# Mutations in a minibinder against leucine-rich repeat-containing protein 51

Target, leucine-rich repeat-containing protein 51: MVEFQASVTDLVSEDPRPGLRPLRHSKSGKSLTQSLWLNNNVLNDLEHFNEVVSQLLAYPQNLAWIDLSFNDLTSIDPVLTTFCNLSVIYLHGNSIHRLSEVNKLAVLPRLRSLTLHGNPMEEEKGYRQYVLCTLPRITTLDFSGITKADRTTAEVWKRMNIKPKKVKIKQNAL

Starting binder: SEEAKIQNYRRLLNILIRAFQAEAEEIGSVPRERVEKVISPMREAFKDRPDEYERLKKQLEALI

Computed backbone of the complex, before any changes:
């Protein structure tokens, strides 16, 4: 049974949940926190996400931690990449099917911790290896630390299973 | 779909309303300008759902 769960927007009345952090507020009433808890909200896309976040956070550009776990997301929305300081993203327990969705997160320079377990994509052959190859700077996947051996195994897997993408020849593309 | 997008927006707005409620409990109210910035784009998004628009609008205005 999926339990509807409020995001972390009320510091006084919330029961603790995994990944929950207390919120602080600015003088204007907007939260000063660098974290946003949106888990268990039955979200299926992130349309209007920037509008909502701008009213929740005093400094949206400082967002470093987001929990989107246990929603109905079917893709990894590129809007997440507009938060260039994200270091932690929880996406477990959604409906993301394709491994290639992870590619969208590769531009996040500070991303260190990611969860994707409990999505259909987890059932794809080479799931862990694909994610590790695509995101060389993360240190934690699915709440498990990434070792040097894990990285080596993923590199070998990539060479055996992923063909190099053919380079399109474009005018002046050197 | 349009229905799924409207339901998703409603869910995001409920999160924001809860944040505003917590602010009102702490500080006493939410500034009118912040509430009106939330309501303004709702008008177009919920143009085919006027009952839901009015319900959400009233919830937000109660926090001013």
């Amino acid at each position: 049974m999926v339990e509807f769960q409020a995001s972390v927007t009320d510091l006084v009345s919330e029961d603790p949940r995994p990944g929950l952090r207390p919120l602080r507020h600015s003088k204007s009433g907007k939260s000063l926190t660098q974290s946003l808890w949106l888990n268990n909200n039955v979200l299926n896309d992130l349309e209007h996400f920037n509008e909502v976040v701008s009213q929740l956070l005093a400094y949206p550009q400082n967002l470093a931690w987001i929990d989107l776990s246990f929603n109905d997301l079917t893709s990894i929305d590129p809007v997440l990449t507009t938060f260039c300081n994200l270091s932690v993203i929880y996406l477990h327990g959604n409906s993301i099917h394709r491994l290639s969705e992870v590619n969208k997160l590769a531009v996040l320079p500070r991303l260190r911790s990611l969860t994707l377990h409990g999505n259909p994509m987890e059932e794809e052959k080479g799931y862990r290896q694909y994610v590790l190859c695509t995101l060389p700077r993360i240190t934690t996947l699915d709440f498990s630390g990434i070792t040097k051996a894990d990285r080596t195994t993923a590199e070998v897997w990539k060479r055996m299973n992923i063909k190099p993408k053919k380079v399109k020849i474009k005018q002046n593309a050197l | 779909s349009e229905e799924a997008k409207i339901q998703n927006y409603r869910r995001l707005l409920n999160i924001l309303i809860r944040a505003f409620q917590a602010e009102a409990e702490e500080i006493g109210s939410v500034p009118r300008e912040r509430v009106e910035k939330v309501i303004s784009p709702m008008r177009e998004a919920f143009k085919d759902r006027p009952d839901e628009y009015e319900r959400l609008k009233k919830q937000l205005e109660a926090l001013i």

All structures and outcomes described here were predicted computationally, and binding was never measured.

## N8S+R18Q

N8S+R18Q improved predicted binding over the starting binder and became the working design. In binder helix 1, Asn8 had hydrogen-bonded to the backbone of target Asn44 and Asp45 and to the Asp45 side chain. The shorter Ser8 kept both backbone bonds and took Asn44 as its side-chain partner, suggesting that a small hydroxyl group suited this loop. Binder Arg18 had rested on target Phe4, whereas Gln18 only grazed target Ser7. The binder also shifted, bringing its Leu12 against target Phe49 and its Leu16 against target Val52. Neither mutation could be credited separately.

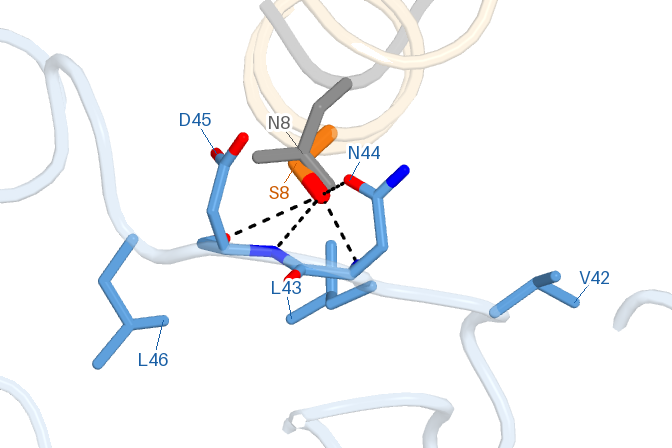
N8S, with the old side chain in gray, the new one in orange and target residues Val42 to Leu46 in blue. In every panel, a dashed line is a polar contact in that particular model; the description keeps to bonds found in a majority of the models.

## S8Q+R11I

S8Q+R11I scored far below the working design. In helix 1, Ser8 had bonded to target Asn44 and Asp45, and binder Arg11 had lain against target Val42 and Leu43. The variant could not be placed reliably. Glutamine may have been too long to preserve the backbone bonds, or branched isoleucine a poor substitute for the flexible arginine chain.

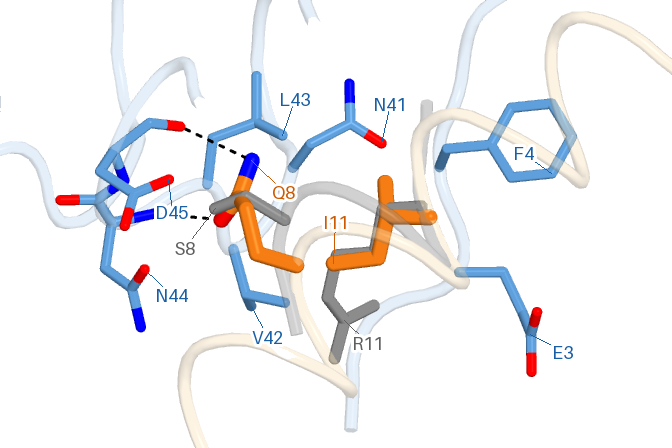
S8Q+R11I near target Phe4 and Asn41 to Asp45.

## L16I

L16I was predicted to impair binding severely and was dropped. Leu16, in helix 1, had contacted target Val52, Gln55 and Leu56, and no dependable binding mode emerged without it. Since both side chains are hydrophobic and equal in size, shape probably mattered: isoleucine branches closer to the backbone.

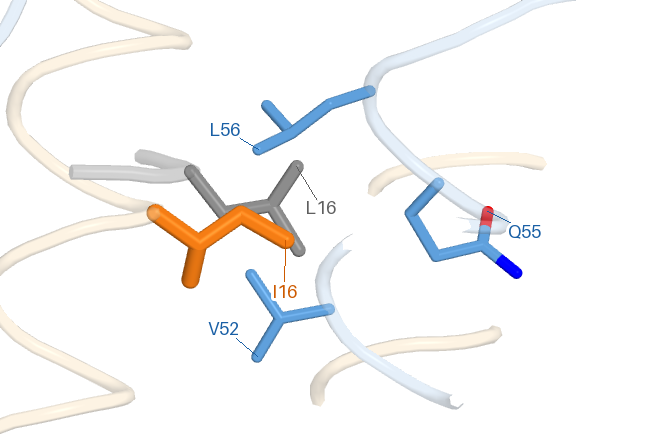
L16I beside target Val52, Gln55 and Leu56.

## Q7Y+I15T

Predicted binding was greatly reduced by Q7Y+I15T, which was not retained. In helix 1, Gln7 had bonded to the backbone of target Val42, and binder Ile15 had lightly touched target Leu38 and Asn41. The variant's position was uncertain, so loss of the amide's hydrogen bond and loss of nonpolar surface both remained possible causes.

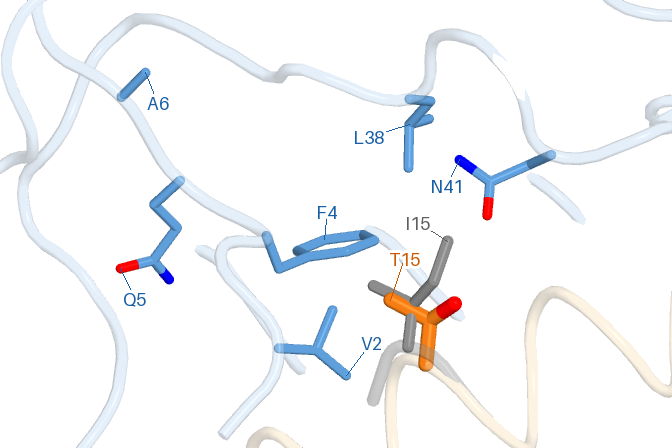
I15T with target Phe4, Leu38 and Asn41.

## I15Q+R34T

I15Q+R34T fell far below the working design, with no well-defined complex. It put a polar amide at the helix 1 position facing target Leu38. It also removed Arg34 from helix 2, and threonine was probably too short to reproduce its bonds to the backbone of target Ser28 and Gln55.

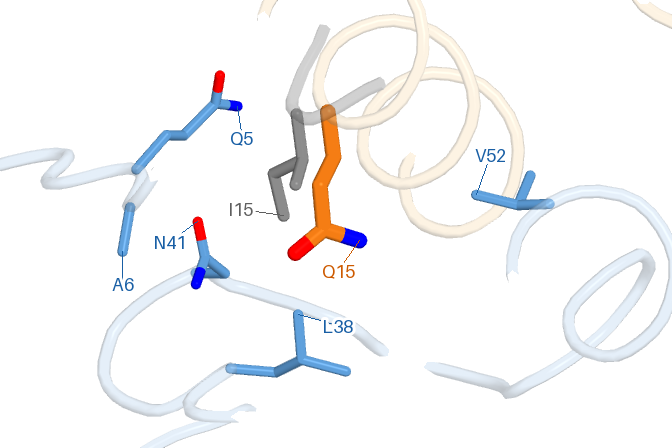
I15Q laid onto the earlier design's pose, near target Leu38, Asn41 and Val52.

## K5S

K5S was predicted to improve binding and was carried forward. Near the start of helix 1, Lys5 had only brushed target Asp45, whereas Ser5 hydrogen-bonded to both Asp45 and Glu47. A well-placed hydroxyl apparently served these acidic residues better than a long, mobile side chain of opposite charge. The gain came even though binder Leu12 lost contact with target Phe49 and binder Arg34 lost its bond to the backbone of target Ser28.

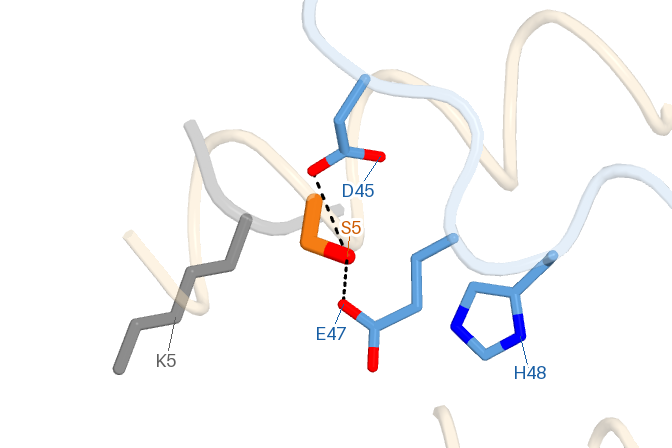
K5S beside target Asp45, Glu47 and His48.

## I15P+R34T

I15P+R34T sharply reduced predicted binding and was discarded. Binder Ile15 had sat against target Leu38 and Asn41, and binder Arg34 had bonded to the backbone of target Gln55. No reliable placement was found. Proline, which lacks a backbone hydrogen-bond donor, may have distorted helix 1, although loss of the arginine could also have contributed.

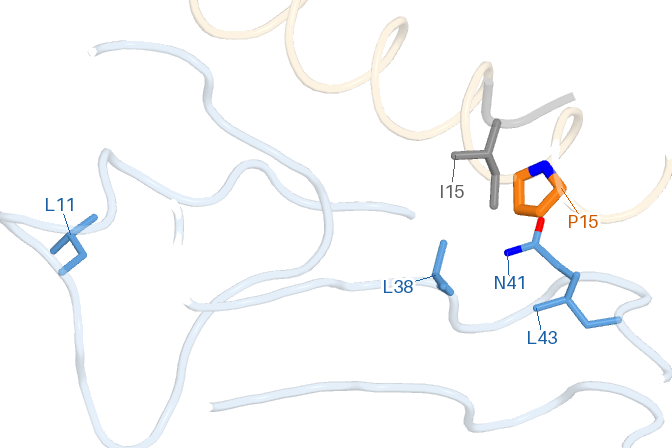
I15P among target Leu11, Leu38, Asn41 and Leu43.

## L16E+A19E

L16E+A19E scored far below the working design and left the binding mode unresolved. In helix 1, Leu16 had met target Val52, Gln55 and Leu56, while binder Ala19 had skimmed target Val8 and Leu56. Burying carboxylates against this largely nonpolar surface was probably costly.

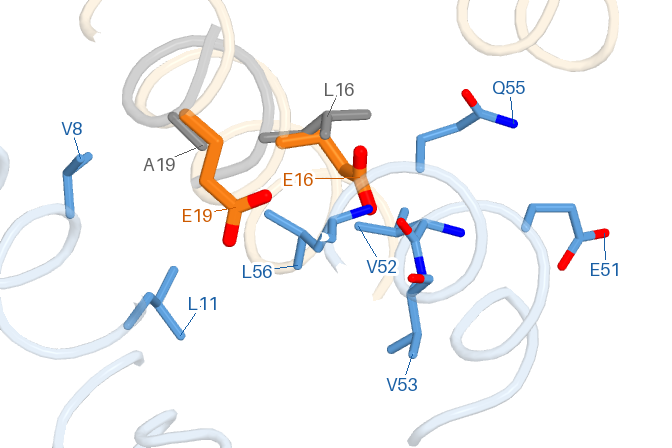
L16E+A19E superimposed on the earlier design's pose, with target Val8, Val52, Gln55 and Leu56.

## S5N+I15Y

S5N+I15Y was predicted to impair binding strongly and was set aside. Its contacts could not be assigned with confidence. Asparagine may have failed to reproduce the bonds from binder Ser5 to target Asp45 and Glu47, or the tyrosine ring may have crowded target Leu38 and Asn41 where isoleucine had fitted.

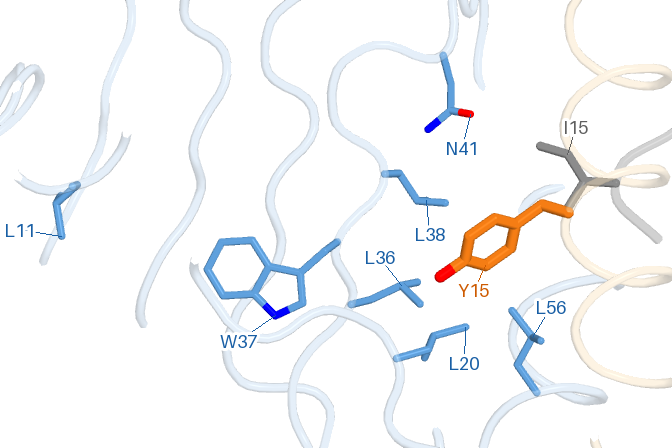
I15Y near target Leu36, Trp37, Leu38 and Asn41.

## L16I in the Ser5 background

L16I, repeated with Ser5 present, again greatly reduced predicted binding, and leucine was kept. This time the binder could be placed: Ile16 touched target Gln55 and Leu56 but no longer Val52, while binder Arg34 gained contact with target Lys30. This was consistent with isoleucine fitting the target helix less well.

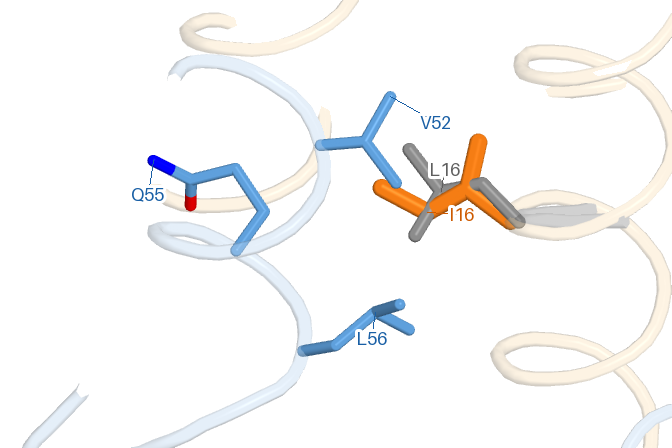
L16I with target Val52, Gln55 and Leu56, the old binder laid onto the new pose.

## P41Q+R49E

P41Q+R49E scored above the working design and replaced it. In helix 2, Gln41 only grazed target Glu51, as proline had, and binder loop position 49 made no lasting contact before or after. The binder shifted, so that its Ser8 and Leu12 gained contact with target Asn44 and Phe49, respectively. Meanwhile, binder Arg11 lost a hydrogen bond to target Asn44, binder Leu16 left target Val52, and binder Val38 eased away from target Gln55. These mixed changes did not explain the gain, though removing proline may have made helix 2 more regular.

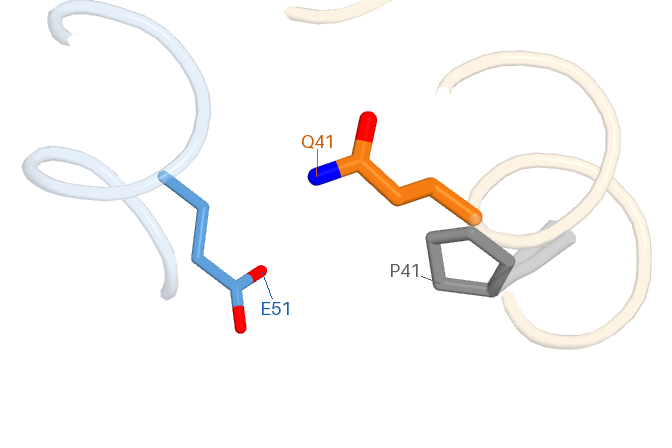
P41Q beside target Glu51, with the old binder superimposed on the new pose.

## L12K+I15L

Predicted binding dropped steeply with L12K+I15L, and the working design was retained. Leu12, in helix 1, had nestled against target Leu43, Phe49 and Val52, and binder Ile15 against target Leu38 and Asn41. No trustworthy complex was obtained. A charged lysine on the hydrophobic patch was a plausible cause, but its effect was not separated from that of I15L.

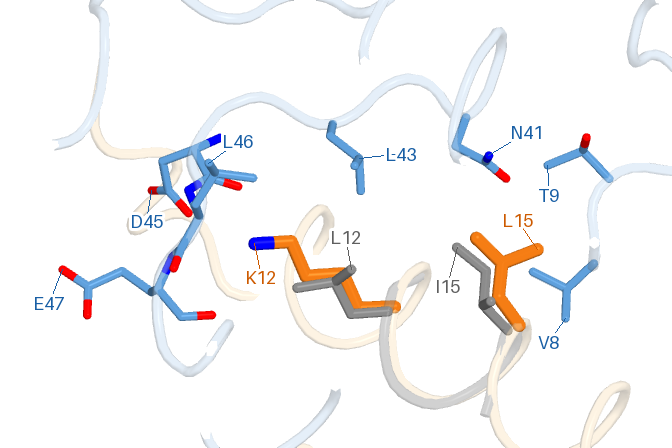
L12K+I15L laid onto the earlier design's pose, near target Val8, Asn41 and Leu43.

## I15N+I27D

I15N+I27D scored far below the working design, with no clear placement on the target. Both helix 1 isoleucines had made contacts, Ile15 with target Leu38 and Asn41 and Ile27 with target His25. The polar and charged replacements presumably offered less surface suited to such packing.

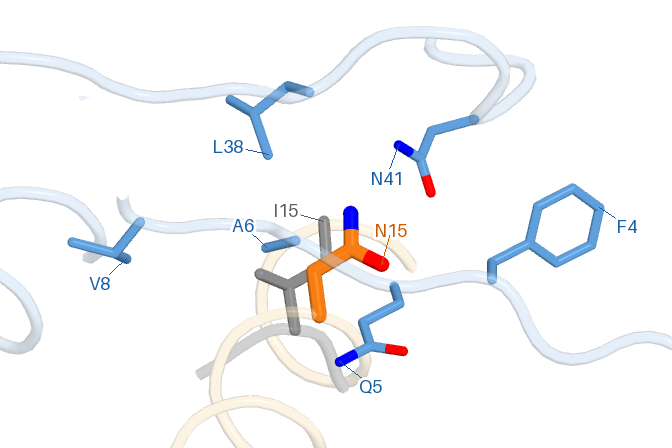
I15N with target Phe4, Val8, Leu38 and Asn41.

## Q18R+F20Y

Predicted binding was improved by Q18R+F20Y, which was adopted and restored the original Arg18. In helix 1, neither Gln18 nor Arg18 engaged the target persistently, and Tyr20 only brushed target Gln55, as Phe20 had. The new interactions arose in helix 2, where Lys37 formed a salt bridge and Gln41 a hydrogen bond with target Glu51. Binder Ser8 lost its packing against target Asn44. The benefit therefore appeared indirect and could not be assigned to either mutation.

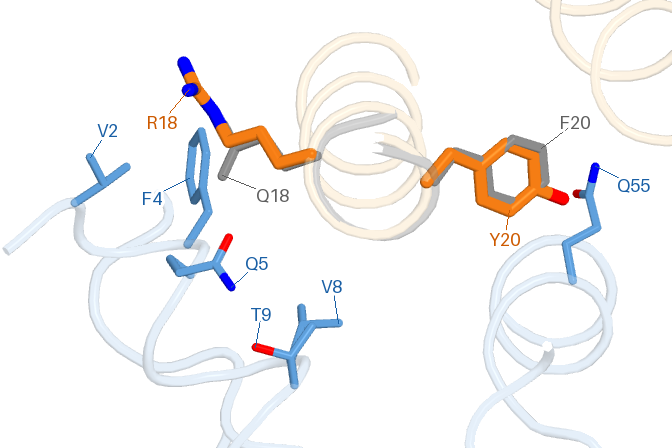
Q18R+F20Y near target Phe4, Val8 and Gln55.

## L16I+I27N

L16I+I27N reduced predicted binding and was not kept. Binder Ile16 preserved leucine's contacts with target Gln55 and Leu56 and added Val52, while binder Lys37 settled against target Glu51. Binder position 27 had no stable contact in either form. The contacts did not account for the decline, and they suggested that reaching Val52 was not enough to make isoleucine equivalent to leucine.

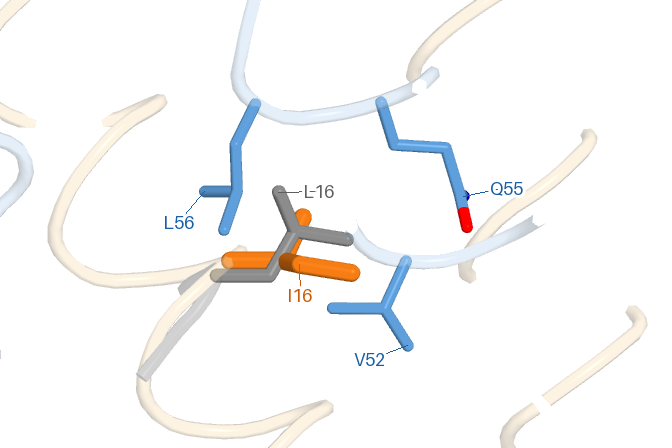
L16I alongside target Val52, Gln55 and Leu56.

## P31A+V38L

P31A+V38L was predicted to impair binding heavily and was rejected. Binder loop position 31 made no sustained contact either way, and Leu38 in helix 2 lost valine's light touch on target Gln55. The binder moved, separating its Leu12 from target Phe49 and breaking the salt bridge between its Lys37 and target Glu51. A looser loop or the bulkier leucine may have altered how the helices sat together.

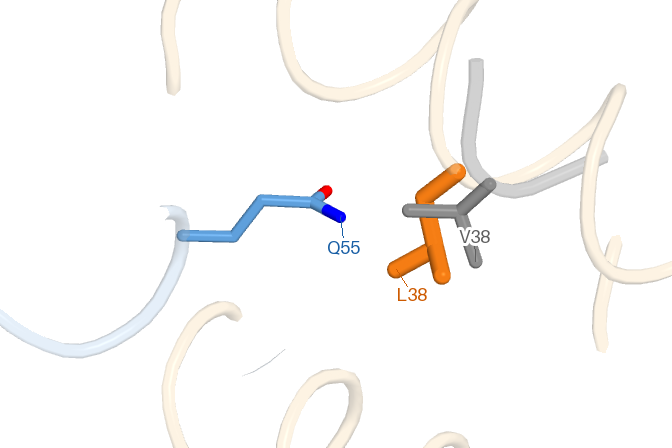
V38L near target Gln55.

## Final design: K5S+N8S+F20Y+P41Q+R49E

The best design, reached with Q18R+F20Y, scored far above the starting binder and had a confidently predicted interface.

Final binder: SEEASIQSYRRLLNILIRAYQAEAEEIGSVPRERVEKVISQMREAFKDEPDEYERLKKQLEALI

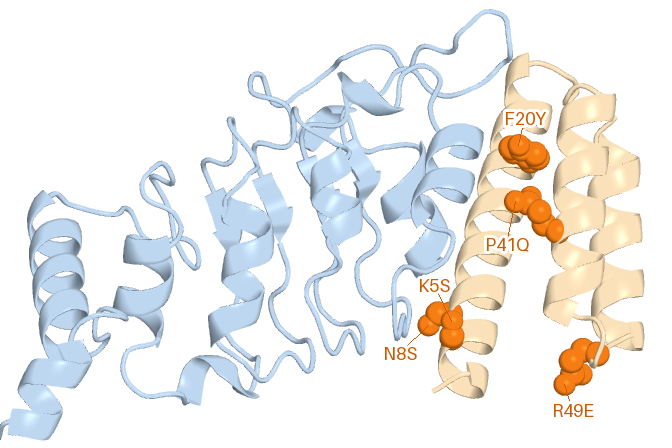
The final complex, with the target in pale blue, the binder in pale orange and side chains that differ from the start as orange spheres.

The predictions favored a hydrophobic face on binder helix 1, with Leu12 against target Leu43, Phe49 and Val52, Ile15 against target Leu38 and Asn41, and Leu16 against target Gln55 and Leu56. Beside it they favored small hydroxyl side chains, with binder Ser5 bonding to target Asp45 and binder Ser8 to target Asn44. Of the retained mutations, only K5S was tested alone. Binder Ala4, Tyr9 and Arg11 extended this surface to target Asn44, His48 and Val42, respectively. From helix 2, the positive Lys37 and the polar Gln41 engaged target Glu51, with Gln41 also bonding to target Gln55.

The predictions most directly disfavored isoleucine at binder position 16. Paired mutations also argued against charge at positions 12, 16 and 19 and against altering Ser8 with Arg11 or Pro31 with Val38. Every variant that replaced Ile15 had much weaker predicted binding, although each carried a second mutation.